# An antibody Fv against a LexA family protein

The target was a LexA family protein from Sporomusa, possibly a single domain of it.

Target sequence: MSKLSEIFTYLCEYPHSYSPSIREIGKAVGFHSSSTVHAYLQRLENQGFIKRQPGCPRCISVIRHK

The site comprised the target's N-terminus, the helix that follows it, and nearby helix and loop residues. The binder was an antibody Fv, numbered here sequentially along each chain rather than by an antibody scheme.

Starting design: VH: EVHLQQSGPELVKPGASVKMSCKTSGYSFTNYEMHWMKQSHGKSLEWIGGIDLKKGTITYNQKFKVRATLTVGRSSSTAYMDLRSLTSEDSAVYYCVRSRRYISNALDVWGAGTTVTVSS VL: DIVLTQSPGSLTVSLGQRATISCRASESADDKKKKYMHWYQQKPGQSPKLLIYRATRLLFGIPARFNGSGSGTDFALTINPVEADDVATYFCQQAKKKPFTFGGGTKLEIK

Computed backbone of the complex, before any changes:
Amino acid sequence: MSKLSEIFTYLCEYPHSYSPSIREIGKAVGFHSSSTVHAYLQRLENQGFIKRQPGCPRCISVIRHK
Amino acid sequence: EVHLQQSGPELVKPGASVKMSCKTSGYSFTNYEMHWMKQSHGKSLEWIGGIDLKKGTITYNQKFKVRATLTVGRSSSTAYMDLRSLTSEDSAVYYCVRSRRYISNALDVWGAGTTVTVSS
Amino acid sequence: DIVLTQSPGSLTVSLGQRATISCRASESADDKKKKYMHWYQQKPGQSPKLLIYRATRLLFGIPARFNGSGSGTDFALTINPVEADDVATYFCQQAKKKPFTFGGGTKLEIK
């Protein structure tokens, strides 16, 4: 199971209208470093699975048509 | 990446015991549940039991409770299952499997399985 | 224990057609708004692989031709269109209540 899959699944199943924070994502998938979470989010965004807004840490949108 | 490495195949005589291992990597071992499954040749899967490593609780399927023991080595991130008093009906592939609560305990990462053959 | 009854036991279809696999539970596999039914694919000689969690959610990287549906006691997995790579045995599984239980499996073949 890839960490991309774990993070994407957590984003999809987050129970709020806003997205999880970097810290919450790290806890959910077992990362101790926020820089690692940021790197995986960048990979998901580069592949078109999510979209983020600069300066808005809880504004991660899942793109389901990829 | 998340990986579960299971110990190699076992050939044993009736009445023997077997202890198999499942070494984990790529995730925080203590934050998830670990489960064990039995699959007899050409059949469906049976849940043997599981350990909630965060709570430290162990649950067993009543069918296996007397003969199965689940343990963990926390420092080695390894889960173990000991099966006792084996019969030919115990010949099967045994899987260790991780579950995640936020996907309703779906079994998302599987080991490759340990084949146990009980000679008759 | 929650008994899961899959049908059919085996299914043979032509490439490009639709395959539908049914899973019926002896009691509800839902808890309020959450579904605890999951679907797995097992190819020969391999361990099972999670396809669909919570009855309808495709796991990351699983093709969109796989579709899960249903709630309560009646669930289905649909593959449309069926491709050669889909030759496998499919299992439903509930995680609402311990012991976790599986359907008997459905073997999909291409004619």

All structures and binding effects here came from computational prediction, not from laboratory tests. Each variant was built on, and compared with, the best design so far, called the template.

## CDR-H3 and CDR-L2

When heavy Y102W and light R54K, L59I and F60V went into the binder, predicted affinity fell. Heavy Tyr102 had lain against target Thr9 and Tyr10 and hydrogen-bonded to the Glu6 backbone. Light Arg54 had paired with target Glu13, light Leu59 had covered target Met1, and light Phe60 had rested on target Ser5, Phe8, Leu44 and Phe49. The variant could not be placed reliably, and no single mutation could be blamed.

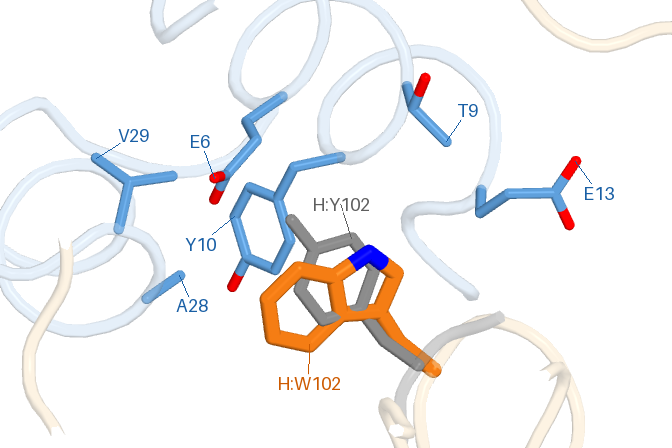
Heavy Y102W near target Glu6, Thr9 and Tyr10, with the old side chain gray, the new one orange and target residues blue. Dashes in these pictures mark polar contacts in a single prediction; the text goes by what most predictions agree on, which may be fewer bonds.

Introducing heavy R100K and Y102L with light R57E and F60Y greatly decreased predicted affinity. The binding mode became uncertain. Heavy Arg100 had leaned on target Glu6, and light Arg57 had formed a salt bridge with target Glu13. Replacing that arginine with an acid plausibly brought repulsion, although the altered aromatics could also have mattered.

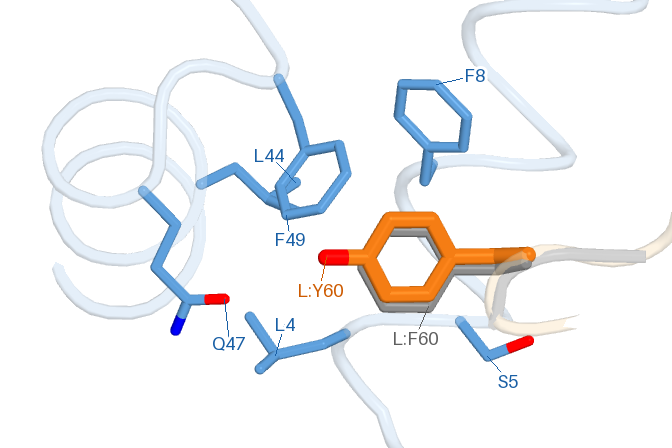
Light F60Y, overlaid on the template's pose, near target Phe8, Leu44 and Phe49.

## CDR-H1 and the surrounding loops

As I read the prediction, heavy Y32R was a gain for binding. Arginine kept the tyrosine's hydrogen bond to the backbone of target Ala28 and added a salt bridge with target Glu6. Its long, positive side chain apparently served both partners, outweighing a new approach between light Arg57 and the similarly charged target Arg64. This variant became the template.

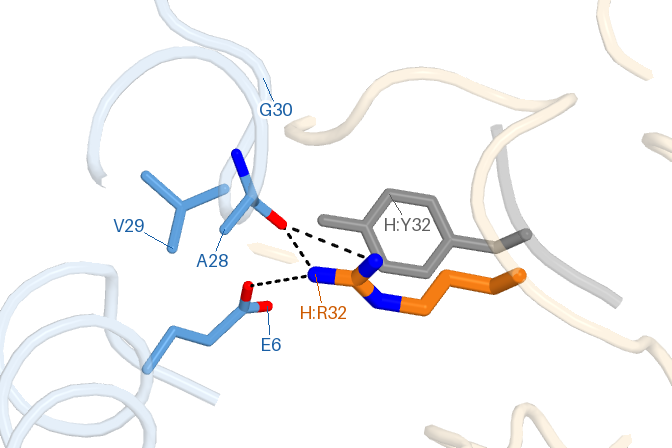
Heavy Y32R near target Glu6 and Ala28.

Adding heavy G26D, R100Q and Y102W was expected to make binding tighter. Heavy Asp26 formed a salt bridge with target Lys3, where glycine had offered a backbone hydrogen bond. Heavy Gln100 hydrogen-bonded to target Glu6, and the larger ring of heavy Trp102 spread over Glu6 as well as Thr9 and Tyr10. Heavy Val2 lost its hold on target Met1. All three mutations were carried forward, their separate contributions unknown, and their success suggested that Trp102 had not caused the first variant's decline.

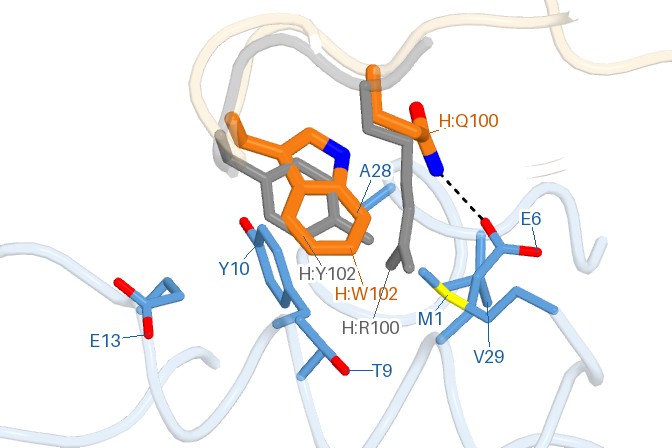
Heavy Y102W and R100Q near target Glu6, Thr9 and Tyr10.

With heavy S28R and light L59G and F60I in the binder, modelled affinity dropped steeply. No dependable structure emerged. Heavy Ser28 and light Leu59 had only grazed the target, whereas light Phe60 had covered the largely hydrophobic patch of target Leu4, Ser5, Phe8, Leu44 and Phe49. Losing that ring was a likely cause, though not an isolated one.

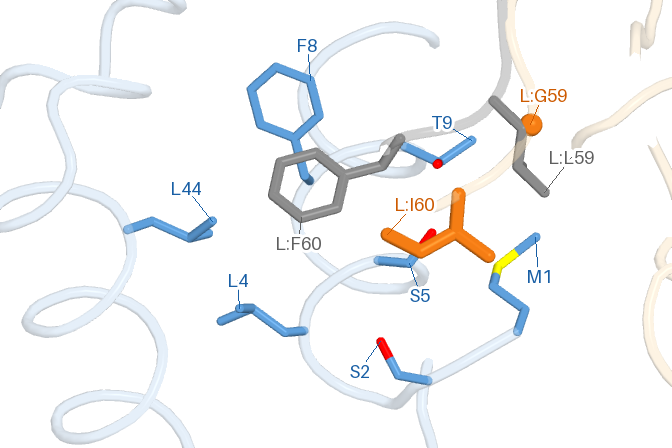
Light F60I and L59G, overlaid on the template's pose, near target Met1, Leu4, Phe8 and Leu44.

Introducing heavy S28T, T30N, E33P and K54R increased predicted affinity. Heavy Thr28 settled against target Val29, as might be expected from its extra methyl group, and heavy Trp102 reached target Ala28. The other new residues made no lasting contact, so any effect they had was probably indirect. All four entered the template.

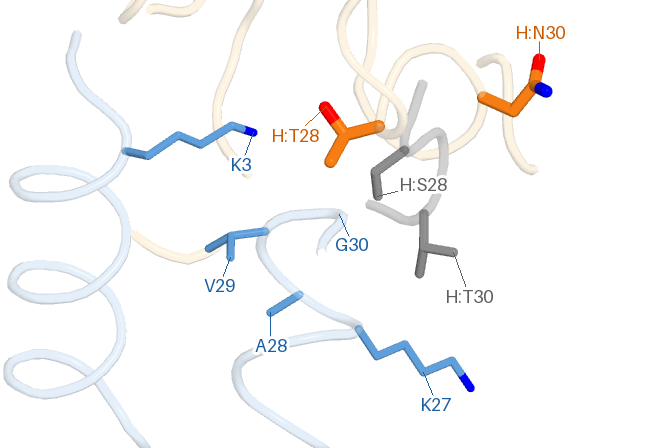
Heavy S28T and T30N near target Lys27, Val29 and Gly30.

Judging by the model, heavy Y27V was a gain for binding. Tyrosine had touched target Gly30 and His32, while valine reached only Gly30. Elsewhere, heavy Arg98 moved away from the like charge of target Lys3, but heavy Asp26 drew near target Glu6. The contacts did not clearly explain the improvement. Valine was kept.

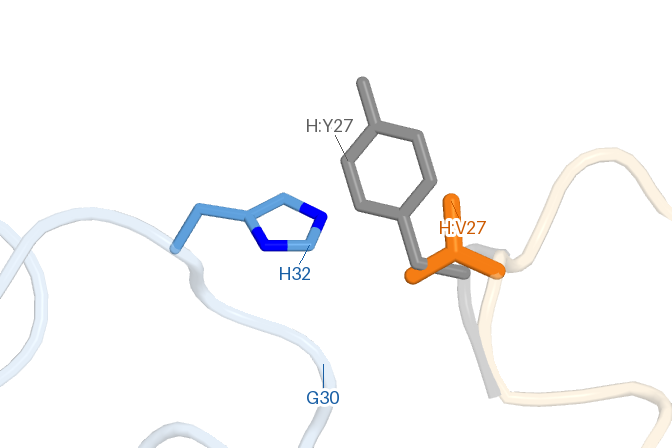
Heavy Y27V near target Gly30 and His32.

Adding heavy T28K and light R57L, L59S and F60M was expected to make binding much weaker. The model could not settle on a complex. The mutations removed light Arg57's charge beside target Glu13, exchanged light Phe60's flat ring for a flexible chain, and replaced the threonine that had met target Val29. Any of these could have contributed.

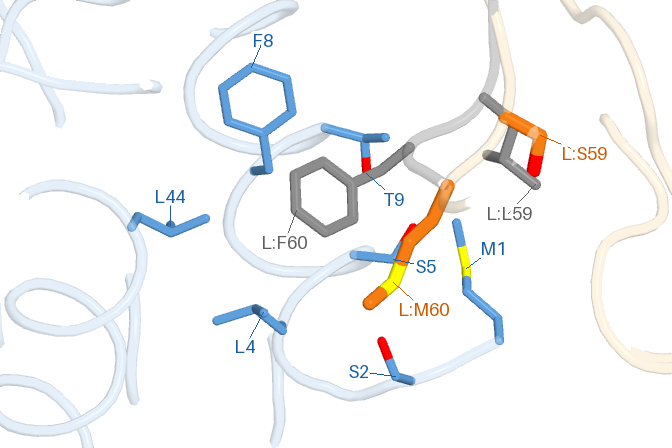
Light F60M and L59S, overlaid on the template's pose, near target Met1, Phe8 and Leu44.

When heavy V27A, T57E and I103T and light M37L went in, predicted affinity rose. Heavy Ala27 and Thr103 only brushed the target, and the other two made no steady contact. Around them, heavy Glu1 and Val2 engaged target Met1, heavy Trp102 extended to target Glu13, and heavy Asp26 withdrew from target Glu6. Hydrogen bonds from heavy Gln100 and Trp102 were lost. Smaller side chains may have let the loops seat better, and the set became the template.

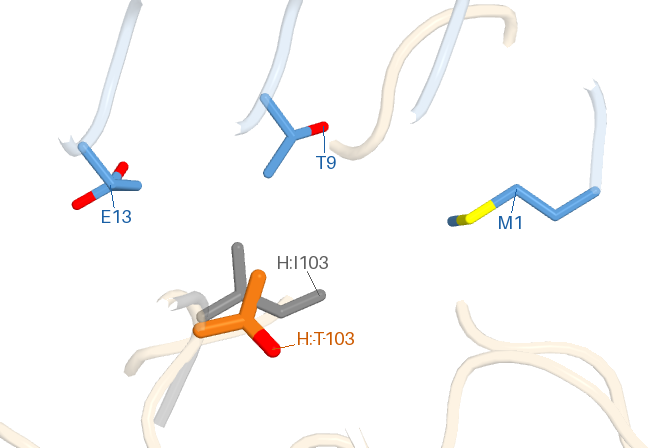
Heavy I103T near target Met1, Thr9 and Glu13.

## Contacts along the target's first helix

Introducing heavy T28S, R98K and V109I with light Y53V sharply decreased computed affinity. The variant's placement was unreliable. Light Tyr53 had lain across target Thr9 and Glu13 and hydrogen-bonded to the latter, which valine's side chain could not do. Heavy Lys98 kept the charge that had paired with target Glu6, but not arginine's reach or geometry. These effects could not be separated.

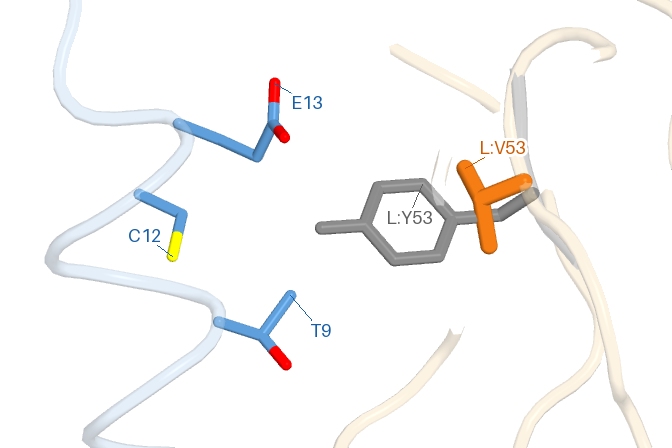
Light Y53V, overlaid on the template's pose, near target Thr9, Cys12 and Glu13.

On the prediction, I counted heavy D26Y, A27Y, W102R and T103L as a large loss for binding. No trustworthy arrangement was found. The variant gave up the acid facing target Lys3 and the broad ring over target Thr9, Tyr10, Glu13 and Ala28. It also restored bulk at heavy positions 27 and 103, which may have compounded the damage.

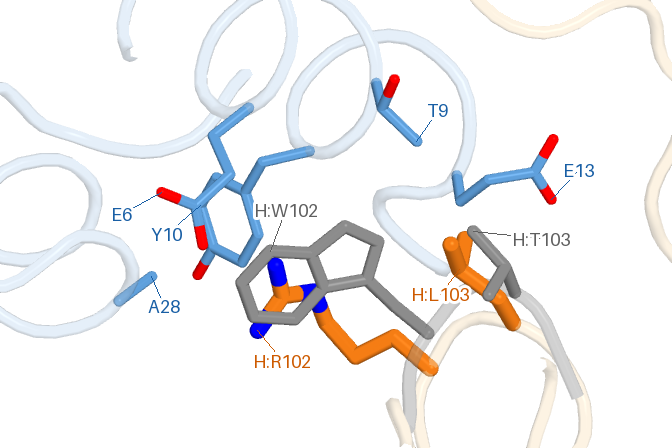
Heavy W102R and T103L near target Thr9, Tyr10, Glu13 and Ala28.

Adding heavy D26G, A27Y, R32Y and W102Y was expected to make binding far weaker. Each restored a starting residue. The salt bridges from heavy positions 26 and 32 to target Lys3 and Glu6 gave way to hydrogen bonds. Heavy Tyr102 covered target Thr9 and Tyr10 but missed Glu13 and Ala28, and heavy Thr28 left target Val29. Together, charge pairing and the wider ring appeared to suit this surface better.

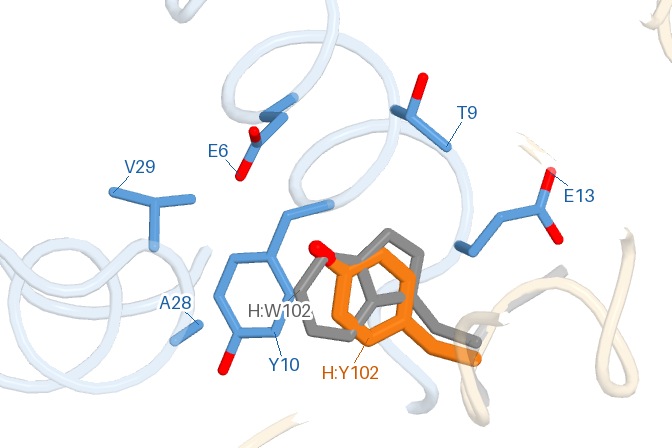
Heavy W102Y near target Thr9, Tyr10, Glu13 and Ala28.

With heavy V109F in the binder, predicted affinity fell. Phenylalanine pressed against target Met1, which valine had hardly reached. However, heavy Glu1 lost its packing there, heavy Val2 lost its backbone hydrogen bond, and heavy Asp26 approached target Glu6. The new contact seemed to cost more than it supplied.

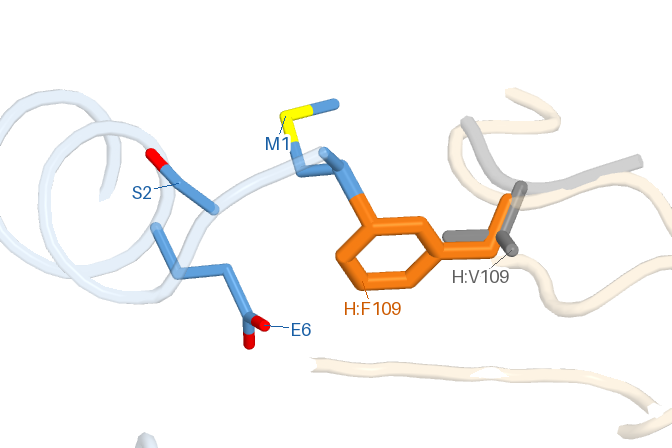
Heavy V109F near target Met1, Ser2 and Glu6.

Introducing heavy R98H decreased modelled affinity. Arginine had formed a salt bridge with target Glu6, whereas histidine, shorter and mostly neutral, held no steady contact. Heavy Arg32 also lost its hydrogen bond to target Ala28. This single mutation argued for a long, positive side chain at heavy position 98.

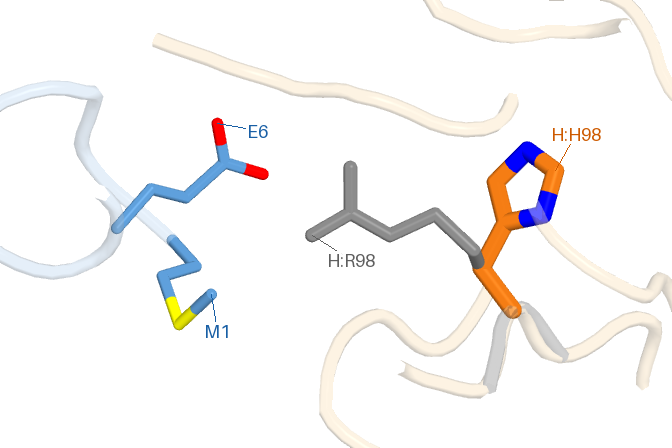
Heavy R98H near target Met1 and Glu6.

## CDR-L2 and the flanking contacts

As I read the model, heavy D108L with light Y53P and L59R was a major loss for binding. The complex was poorly defined. Heavy Asp108 and light Leu59 had both nestled against target Met1, and light Tyr53 had engaged target Thr9 and Glu13. Proline lacked tyrosine's aromatic ring and hydroxyl and might have distorted the backbone, but it was not tested alone.

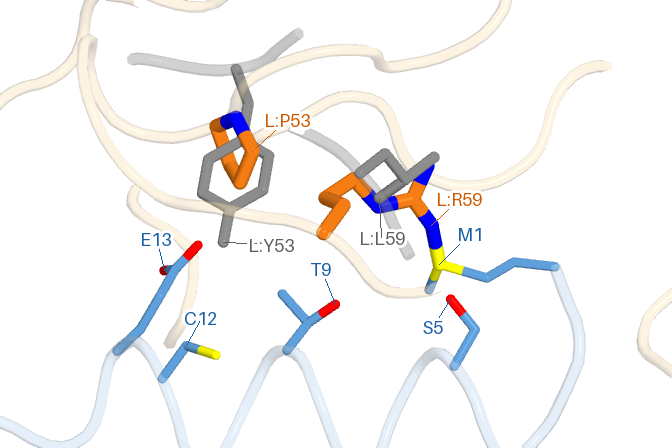
Light Y53P and L59R near target Met1, Thr9 and Glu13.

Adding heavy D26W and T28I with light R57N and L59G was expected to weaken binding greatly. The variant had no convincing docked position. Neutral residues replaced the charged partners of target Lys3 and Glu13, and glycine removed a side chain from target Met1. The decline was consistent with a need for charge pairing, without proving it.

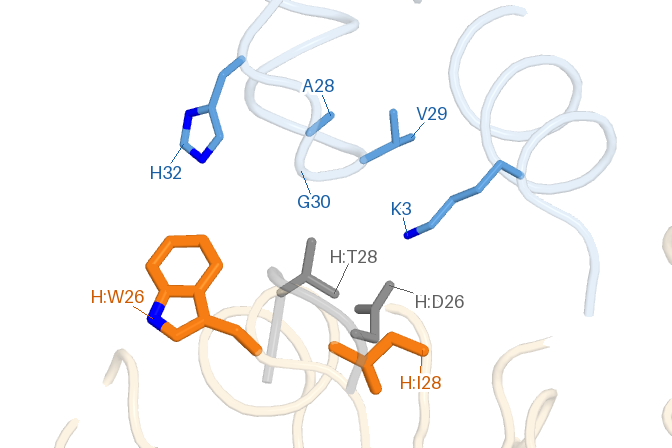
Heavy T28I and D26W, overlaid on the template's pose, near target Lys3 and Val29.

When light F60K alone went into the binder, predicted affinity plunged. This one change was enough to leave the binding mode unresolved. Phenylalanine had covered target Leu4, Ser5, Phe8, Leu44 and Phe49, and lysine presumably could neither fill that patch nor find a partner for its charge there.

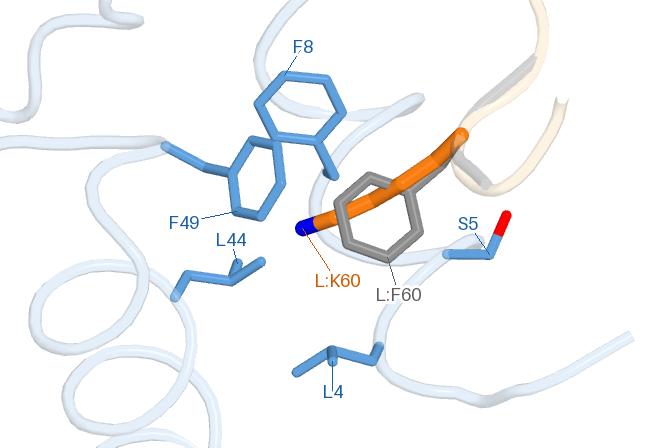
Light F60K, overlaid on the template's pose, near target Leu4, Phe8, Leu44 and Phe49.

Introducing light Y53L, R54Y, R57K and F60I greatly decreased predicted affinity. Again the Fv could not be positioned with confidence. The variant altered light Tyr53, Arg54 and Arg57, which had converged on target Glu13, and removed the ring from the hydrophobic patch. Keeping a positive charge at light 57 and a nonpolar residue at light 60 was not enough in this combination.

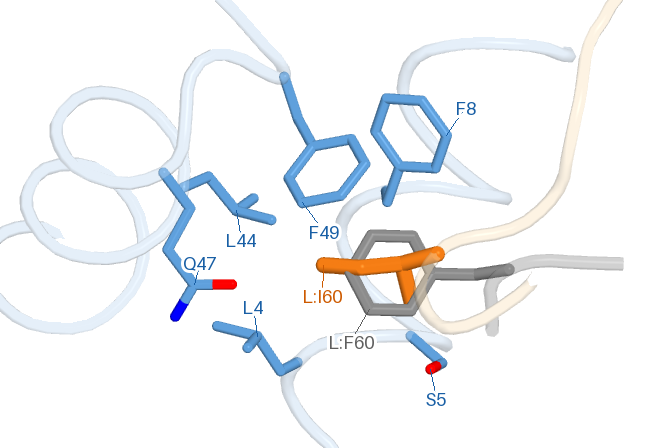
Light F60I near target Leu4, Phe8, Leu44 and Phe49.

## What this target wants

The best design was the template completed by heavy V27A, T57E and I103T and light M37L. Its interface was modelled with confidence, and it was predicted to bind far better than the start.

Final design: VH: EVHLQQSGPELVKPGASVKMSCKTSDATFNNRPMHWMKQSHGKSLEWIGGIDLRKGEITYNQKFKVRATLTVGRSSSTAYMDLRSLTSEDSAVYYCVRSQRWTSNALDVWGAGTTVTVSS VL: DIVLTQSPGSLTVSLGQRATISCRASESADDKKKKYLHWYQQKPGQSPKLLIYRATRLLFGIPARFNGSGSGTDFALTINPVEADDVATYFCQQAKKKPFTFGGGTKLEIK

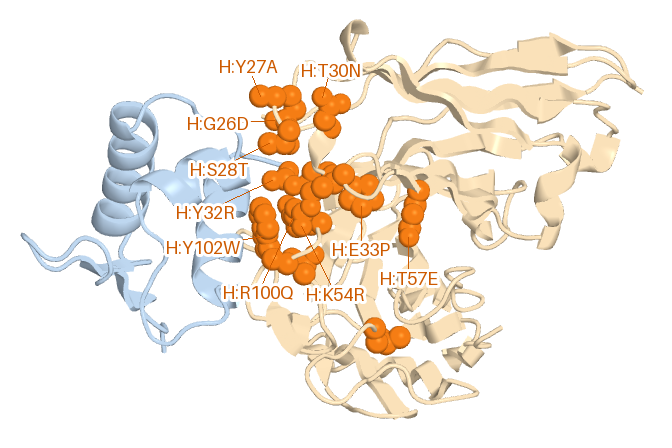
The final complex, with the target pale blue, the binder pale orange and side chains that differ from the start as orange spheres.

The predictions favored phenylalanine at light 60, over the hydrophobic patch around target Phe8, Leu44 and Phe49. Every variant that replaced it fared worse, although only lysine was tried alone. They also favored complementary charges: heavy Arg32 and Arg98 for target Glu6, light Arg54 and Arg57 for target Glu13, and heavy Asp26 for target Lys3. Broad aromatics, heavy Trp102 and light Tyr53, lay along the helix at target Thr9 and Glu13, while heavy Thr28 met target Val29. The evidence for heavy 32 and 98 came from single mutations, and that for the other charged and helix-facing positions from combinations.

Small residues were favored at heavy 27 and, less certainly, heavy 103. Target Met1 was held by heavy Glu1, Val2 and Asp108 and light Leu59. The predictions counselled against crowding that terminus with a bulky residue at heavy 109, removing the salt-bridge partners, or putting a charge into the hydrophobic patch.